# Reading a Sulfur Carrier's Surface: A Nanobody Case Study

## The target surface

The binder, a nanobody, covered a face of the target with two characters. At its centre lay a hydrophobic patch built from aromatic and small aliphatic side chains. Around that patch stood several arginines, whose positive charges invited acidic partners. The target was the bacterial molybdopterin synthase sulfur carrier subunit, a small protein that delivers sulfur for molybdenum cofactor synthesis.

Target sequence: MAVAIAVRVRLFARLREVAGTETEALRVPPGSTLAEVYDTLCGKHPALPHRESVRSALNQEFADWSATVAEGDEVAFIPPVSGGLRCATT

Starting binder sequence: QVQLQESGGGLVQAGGSLRLSCAASGSTSGLILYGWYRQAPGKQREFVAISIDDTTFYAGSVKGRFTISRDNAKNTVYLQMNSLEPEDTAVYYCNVASDDEQYWGQGTQVTVSA

Co-folded model of the target and the binder:
Amino acid sequence: MAVAIAVRVRLFARLREVAGTETEALRVPPGSTLAEVYDTLCGKHPALPHRESVRSALNQEFADWSATVAEGDEVAFIPPVSGGLRCATT
Amino acid sequence: QVQLQESGGGLVQAGGSLRLSCAASGSTSGLILYGWYRQAPGKQREFVAISIDDTTFYAGSVKGRFTISRDNAKNTVYLQMNSLEPEDTAVYYCNVASDDEQYWGQGTQVTVSA
């Protein structure tokens, strides 16, 4: 049977404060994307902001939300430099 | 209020190096994030490097060639750019932020000739 992979998530600044931790170990399905990792984290910490206002990194390199994670990867989420989006598309 | 003074840009040959500096003054005690961004003509502004806490992050295209650092006593952030390529040509912007506000430099041109 396929076994979930382990990734280590690092949270910075406002995200760290909202989640109450600077690091968190997550187990996610093989082939999960950074977006899916963040969505899993949001299930554990509902006060986290929407992905649109967050930057994602994989092993200390900025990465697109569609990038896939592997066993043992370090994932980081960094809040925006300031201000929210003003998009009214919804 | 925070004011930013950028310096260090210019024209350099491919393979060369430049060091950008950005000095922050004013109400700097709340700043938590220091970064460099760039924008080439016709492209979106992109992250180059950021420093938050004691951790740094880089765009994949510059990792290994660029180094962000800061001198907290001078409230100054640096970007050491080595092995420059023509693709690095852009206006480089310093950005600093607190929880509530961010501040941008006016930008400095970096031009890398073949």

Residues are numbered sequentially along each chain as shown. On the target, Phe12, Ala57, Phe62, Ala76 and Ile78 formed the patch, Arg10, Arg14, Arg16 and Arg55 supplied the charge, and Val81 sat on a loop near the C-terminus. In the starting model, the binder's second loop, CDR2, did most of the work. Its Phe57 lay against the patch, Asp53 paired with the target's Arg16, and Tyr58 joined the target's Phe62 backbone to backbone. CDR3 met Val81 through Ala97 and Gln102.

Every structure and every binding effect described here was computed, not measured.

## CDR1 at the edge of the patch

The first mutant carried one edit, in CDR1. Introducing glutamate in place of Leu33 into the binder was predicted to raise its affinity for the target, and the edit was carried forward. Leu33 had made only slight contact with the target's Val81, and Glu33 touched Ile78 and Val81 just as lightly. These contacts do not explain the gain.

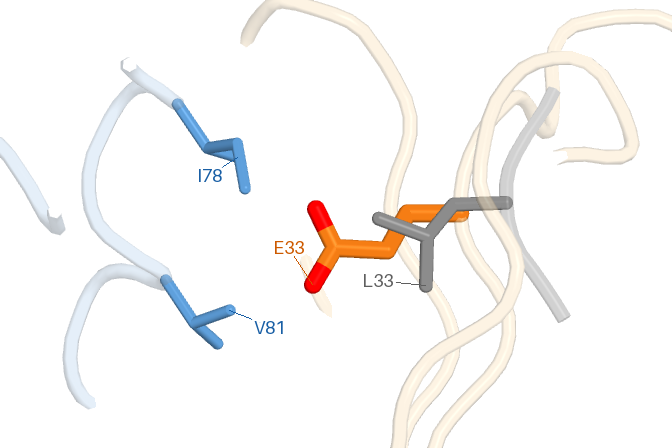
Glutamate in place of Leu33, with the old side chain in gray, the new one in orange and the target's Ile78 and Val81 in blue. Here and below, any dashes link polar atoms that lie close in one sampled model; a bond that most other predictions lack is treated as absent in the text.

## CDR2 over the hydrophobic patch

The next mutant changed two CDR2 residues that faced the patch. Given valine in place of Ile50 and leucine in place of Phe57, it was expected to fall far short of the parent sequence in binding the target, and it was set aside. In the parent, Ile50 leaned on the target's Phe62, while Phe57 touched Phe12, Ala57, Gln60, Phe62, Ala76 and Ile78. The mutant had no reliably modelled interface. Both replacements were smaller, so the patch was probably filled less well, though the two edits cannot be separated.

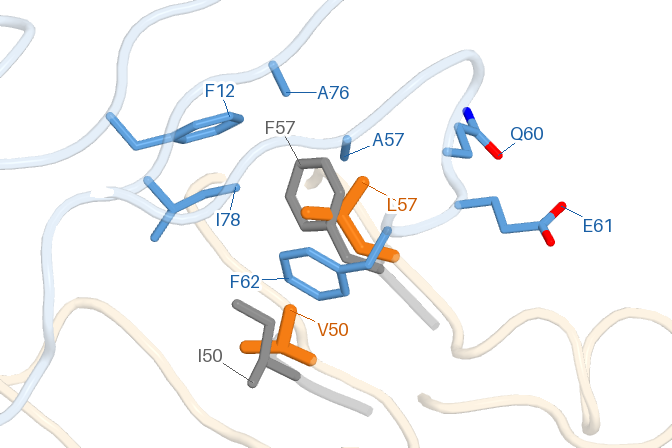
Valine in place of Ile50 and leucine in place of Phe57, with the target's Phe12, Ala57, Gln60, Glu61, Phe62, Ala76 and Ile78.

Tyrosine in place of Phe57 and methionine in place of Tyr58, applied together to this binder, yielded a looser binder of the target by prediction. The parent sequence stood. Tyr57 kept all six of Phe57's contacts, and Met58 kept the backbone pairing with the target's Gln60 and Phe62. Elsewhere, the binder's Thr56 lost its backbone hydrogen bond to Gln60, while Asp99 gained one to Arg14. One possible cost was the polar hydroxyl that tyrosine brought to a largely hydrophobic site, but the change at 58 may have contributed.

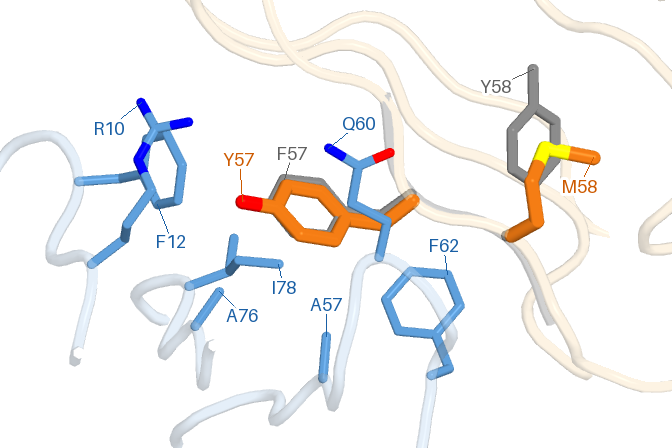
Tyrosine in place of Phe57 and methionine in place of Tyr58, with the target's Arg10, Phe12, Ala57, Gln60, Phe62, Ala76 and Ile78.

## CDR3 beside Val81

Attention then moved to CDR3. For the mutant with glutamate in place of Gln102, the predicted affinity was at parity with the parent sequence, which was kept. Gln102 had rested against the target's Val81 and Gly83; Glu102 kept Val81 and lost Gly83. The two side chains are similar in size, which may be why so little changed.

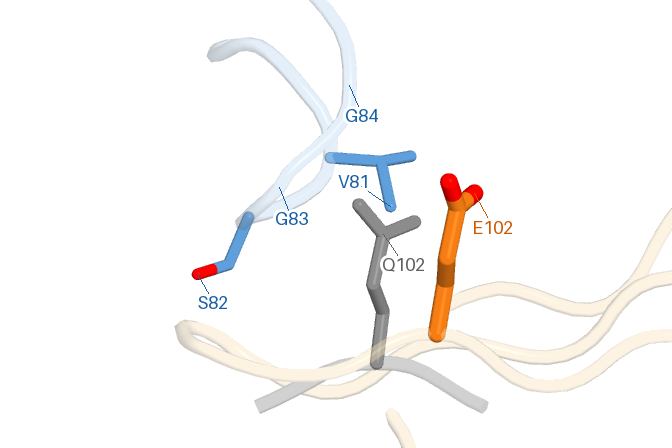
Glutamate in place of Gln102, with the target's Val81, Ser82, Gly83 and Gly84.

## CDR2, from the patch to the arginines

The mutant with valine in place of Ile52 and methionine in place of Phe57 probably bound far less strongly, according to the model, and was dropped. Ile52 had touched the target's Phe12, and Phe57 had spanned the patch. Neither replacement could be placed with confidence. Methionine is hydrophobic but not aromatic, so greasiness alone may not have met the need at 57, although the trimmed side chain at 52 could also have mattered.

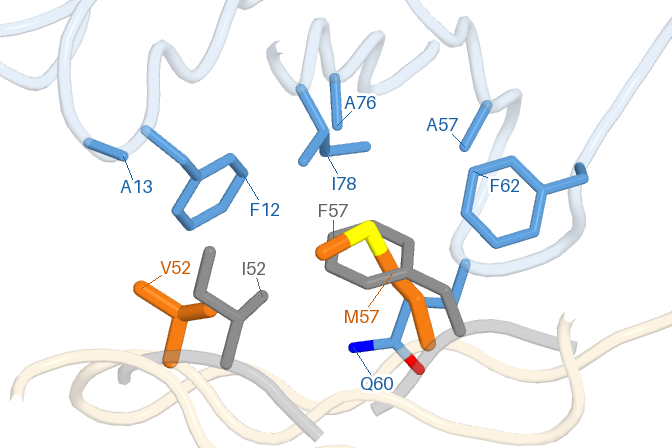
Valine in place of Ile52 and methionine in place of Phe57, with the target's Phe12, Ala13, Ala57, Gln60, Phe62, Ala76 and Ile78.

The binder was next altered by a single edit, glycine in place of Phe57. Its predicted grip on the target was thereby greatly loosened, and the parent sequence remained in place. Glycine has no side chain to offer the patch, and the modelled interface was no longer dependable. Because nothing else changed, the loss can be assigned to position 57, probably to the missing aromatic ring.

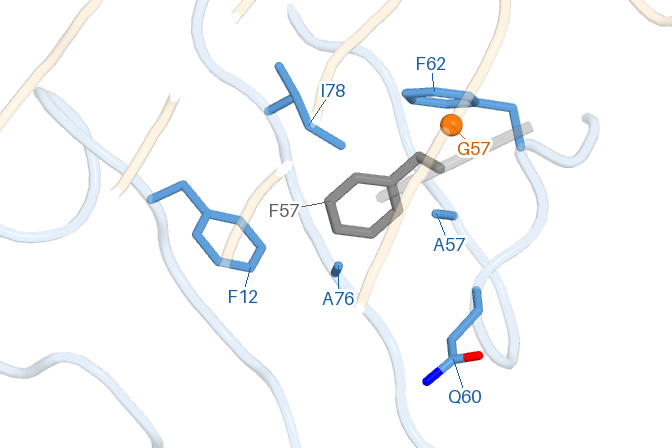
Glycine in place of Phe57, with the target's Phe12, Ala57, Gln60, Phe62, Ala76 and Ile78.

Introducing glutamate in place of Asp53 and serine in place of Thr56 into the binder was predicted to raise its affinity for the target. Both edits entered the parent sequence. Asp53 had formed a salt bridge with the target's Arg16. Glu53 kept that bridge, lay against Phe12 and formed a hydrogen bond to the backbone of Ala13. Ser56 retained the backbone hydrogen bond to Gln60 that Thr56 had made. The new contacts point to glutamate's longer side chain as the likelier source of the gain, but the edits were not tested apart.

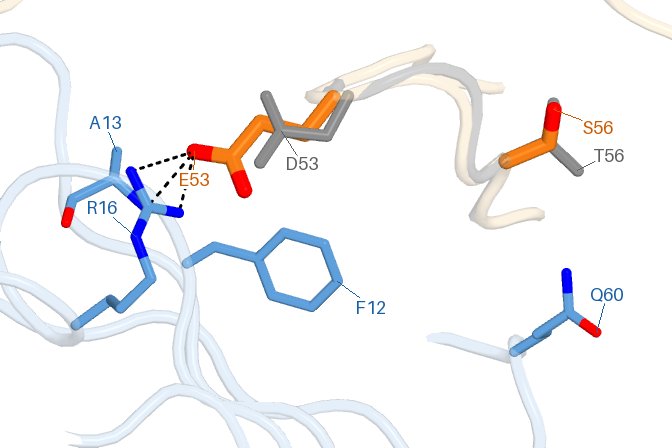
Glutamate in place of Asp53 and serine in place of Thr56, with the target's Phe12, Ala13, Arg16 and Gln60.

Given arginine in place of Tyr58 and proline in place of Ala59, the mutant was expected to fall far short of the parent sequence in binding the target. Neither edit was kept. Arg58 held the backbone bond to the target's Gln60 but lost the one to Phe62, and Pro59, like Ala59, only grazed Glu61. Around them, Ser56 lost its backbone bond to Gln60, Lys63 its bond to the backbone of Asn59, and Ala97 its contact with Val81; Thr55 gained contact with Gln60. This broad loss of contacts probably accounts for the result, but it does not show which edit was to blame.

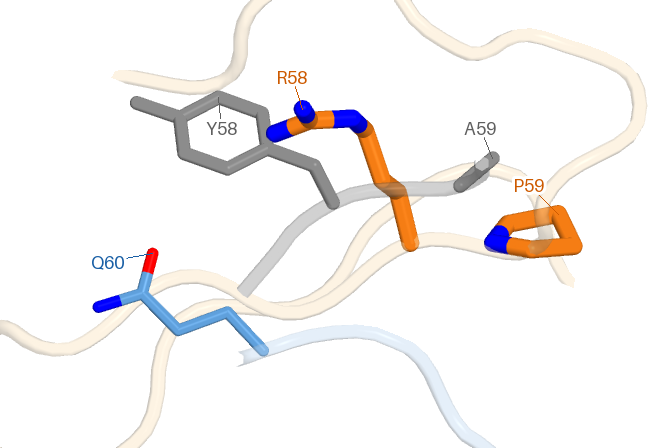
Arginine in place of Tyr58 and proline in place of Ala59, with the target's Gln60.

## CDR3 and the target's C-terminal loop

Tryptophan in place of Ala97 and glutamate in place of Asp100, applied to this binder, yielded a much looser binder of the target by prediction, and the parent sequence was retained. Trp97 still met the target's Val81, as Ala97 had, while Glu100 lost the faint contact that Asp100 had made there. Tryptophan is far larger than alanine, and its bulk may have fitted poorly.

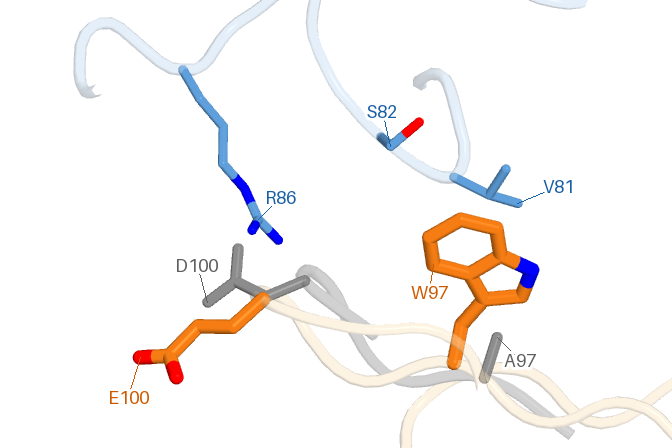
Tryptophan in place of Ala97 and glutamate in place of Asp100, with the target's Val81, Ser82 and Arg86.

The next mutant kept Ala97 and paired glutamate in place of Asp100 with valine in place of Glu101. Its predicted affinity was at parity, so the parent sequence did not change. Glu100 brushed the target's Gly83, Gly84 and Arg86, Val101 lost a faint touch on Val81, and Ala97 lost its contact with that residue. Since Glu100 was tolerated here, Trp97 became the likelier cause of the previous loss, though not a proven one.

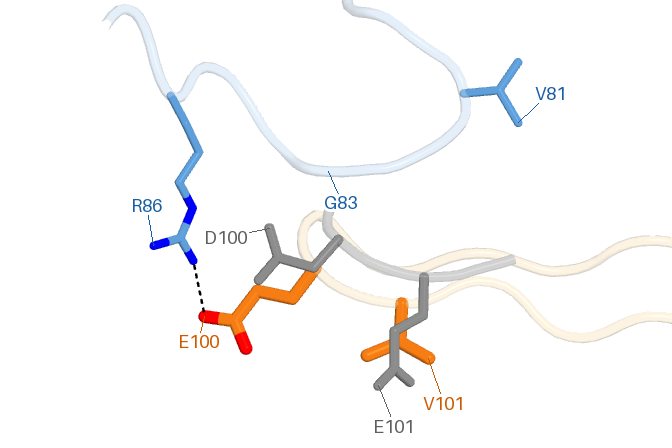
Glutamate in place of Asp100 and valine in place of Glu101, with the target's Val81, Gly83 and Arg86.

## The centre of CDR2

The mutant with aspartate in place of both Ile50 and Phe57 probably bound far less strongly, by computation, and was not carried forward. In the parent, Ile50 met the target's Phe62 and Phe57 covered the patch; with the aspartates, no trustworthy interface emerged. Two negative charges were probably a poor match for hydrophobic neighbours.

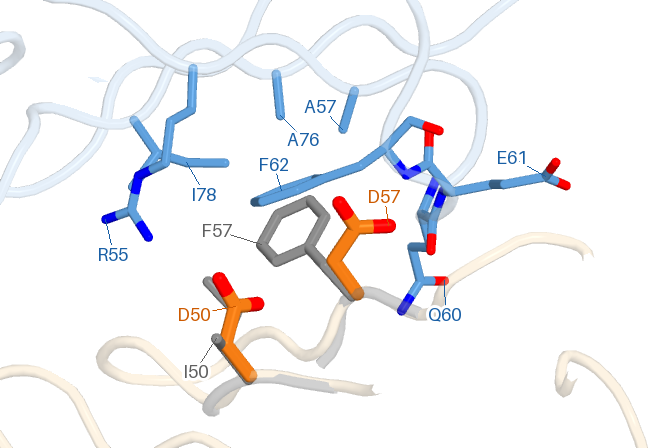
Aspartate in place of Ile50 and Phe57, laid onto the earlier design's pose, with the target's Arg55, Ala57, Gln60, Glu61, Phe62, Ala76 and Ile78.

The binder was then altered by tryptophan in place of Phe57 and asparagine in place of Tyr58. Its predicted grip on the target was thereby greatly loosened, and the parent sequence stood. The contacts of Phe57 and the backbone pairing of Tyr58 with the target's Gln60 and Phe62 could no longer be modelled reliably. Tryptophan is aromatic but larger than phenylalanine, so the site may be limited in size; the edit at 58 leaves that uncertain.

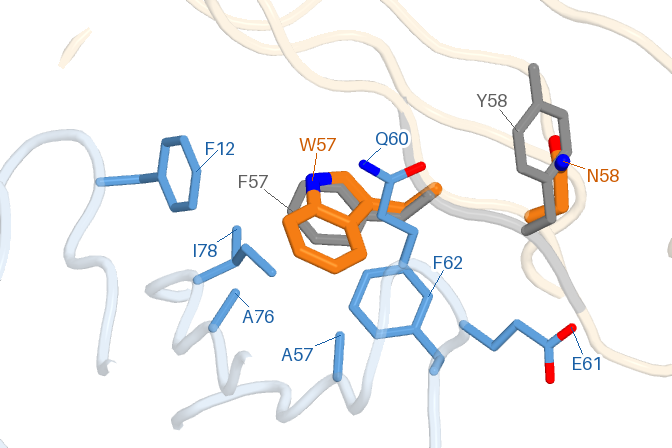
Tryptophan in place of Phe57 and asparagine in place of Tyr58, with the target's Phe12, Ala57, Gln60, Glu61, Phe62, Ala76 and Ile78.

## Charge and contact across the loops

Introducing leucine in place of Glu53 and tyrosine in place of Asp100 into the binder was predicted to lower its affinity for the target greatly. Both edits were discarded. Glu53 had bridged to the target's Arg16, bonded to the backbone of Ala13 and touched Phe12, whereas Asp100 had made only faint contact with Val81. The mutant's interface could not be modelled with confidence. Leucine carries no charge to pair with Arg16, a probable part of the loss, with Tyr100's share unknown.

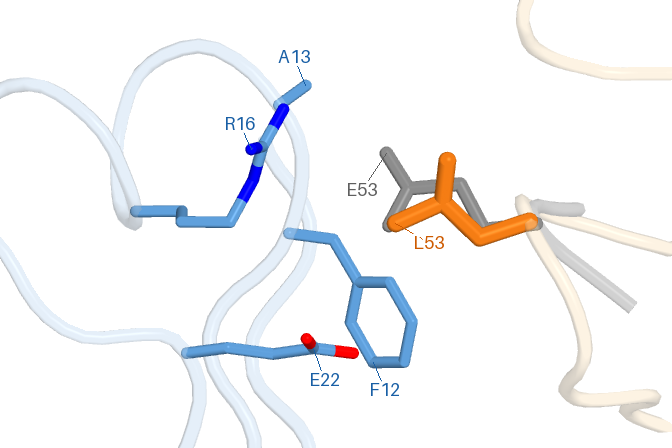
Leucine in place of Glu53, with the target's Phe12, Ala13, Arg16 and Glu22.

Given alanine in place of Glu33 and serine in place of Gln102, the mutant was expected to fall far short of the parent sequence in binding the target, which left the parent as it was. By this stage Glu33 was modelled in a salt bridge with the target's Arg55, and Gln102 rested on Val81. No dependable pose remained after the edits. Alanine cannot replace the lost charge, and this may have contributed, but the smaller serine was changed at the same time.

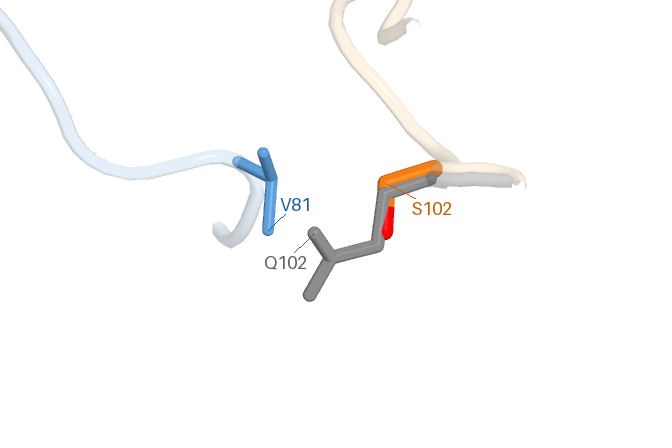
Serine in place of Gln102, laid onto the earlier design's pose, with the target's Val81.

Valine in place of Glu101 and glutamate in place of Gln102, applied to this binder, yielded a predicted equivalent of the parent sequence, which was kept. Glu101's faint touch on the target's Val81 gave way to an equally faint one from Val101 on Ser82. Glu102 kept Val81 and added Ser82 and Gly83. These small shifts at the rim do not suggest a clear advantage.

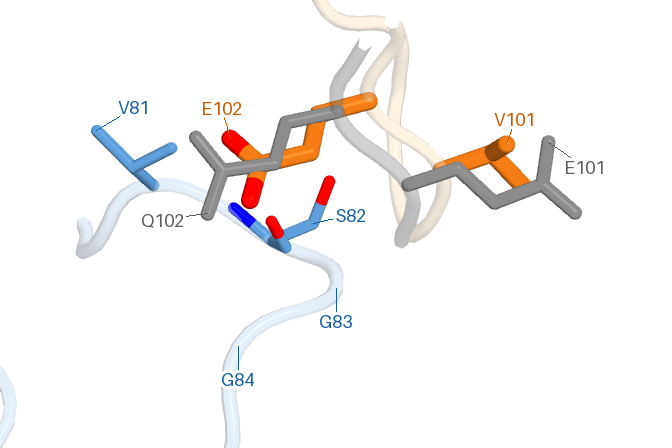
Valine in place of Glu101 and glutamate in place of Gln102, with the target's Val81, Ser82, Gly83 and Gly84.

For the mutant with glycine in place of Thr55 and glutamate in place of Gln102, the predicted affinity change was a gain, and both edits were adopted. Thr55 had formed a hydrogen bond to the target's Arg10 and touched Phe12; Gly55 only skimmed Phe12. Glu102 stayed against Val81. The neighbouring Asp54, itself unedited, now formed a salt bridge with Arg10, and this charge pairing may have more than repaid the lost bond. Glu102 alone had earlier made little difference, which hints that Gly55 mattered more.

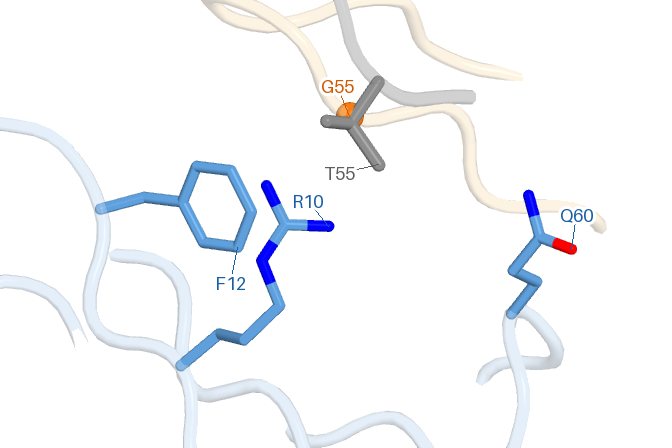
Glycine in place of Thr55, with the target's Arg10, Phe12 and Gln60.

## The assembled interface

That mutant was the overall best, and its predicted binding was far stronger than that of the starting design. It carried Glu33, Glu53, Gly55, Ser56 and Glu102.

Best binder sequence: QVQLQESGGGLVQAGGSLRLSCAASGSTSGLIEYGWYRQAPGKQREFVAISIEDGSFYAGSVKGRFTISRDNAKNTVYLQMNSLEPEDTAVYYCNVASDDEEYWGQGTQVTVSA

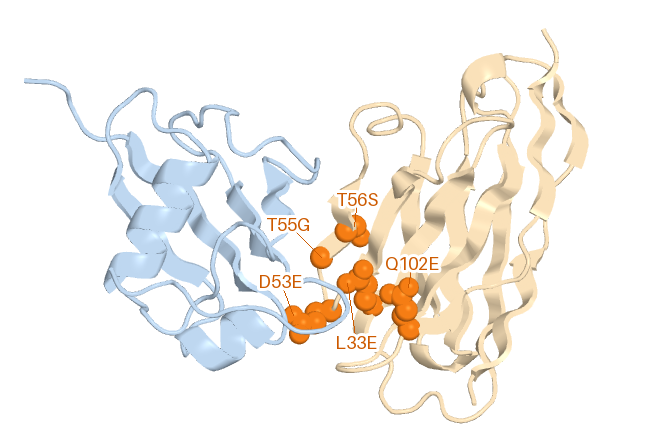
The whole final complex, with the target in pale blue, the binder in pale orange and the side chains that differ from the start as orange spheres.

## What this target wants from a binder

The predictions favored an aromatic anchor at the centre of CDR2, ringed by acids. Position 57 called for phenylalanine: glycine alone brought a large predicted loss, and leucine, methionine, tyrosine, tryptophan and aspartate all appeared in weaker mutants, each alongside another edit. Hydrophobic isoleucines at 50 and 52 suited the neighbouring surface, although their replacements were never tested apart from changes at 57.

Around that core, acidic side chains answered the target's arginines: Glu33 for Arg55, Glu53 for Arg16 and Asp54 for Arg10. Glycine at 55 accompanied the last of these pairings. Tyr58 was best left alone, since every mutant that changed it was predicted to be weaker, always with a second edit present. In CDR3, a small residue at 97 seemed safer than a bulky one, and position 102 accepted glutamine or glutamate against Val81. The predictions advised against putting charge into the hydrophobic patch, removing its aromatic ring or stripping away the acids that face the arginines.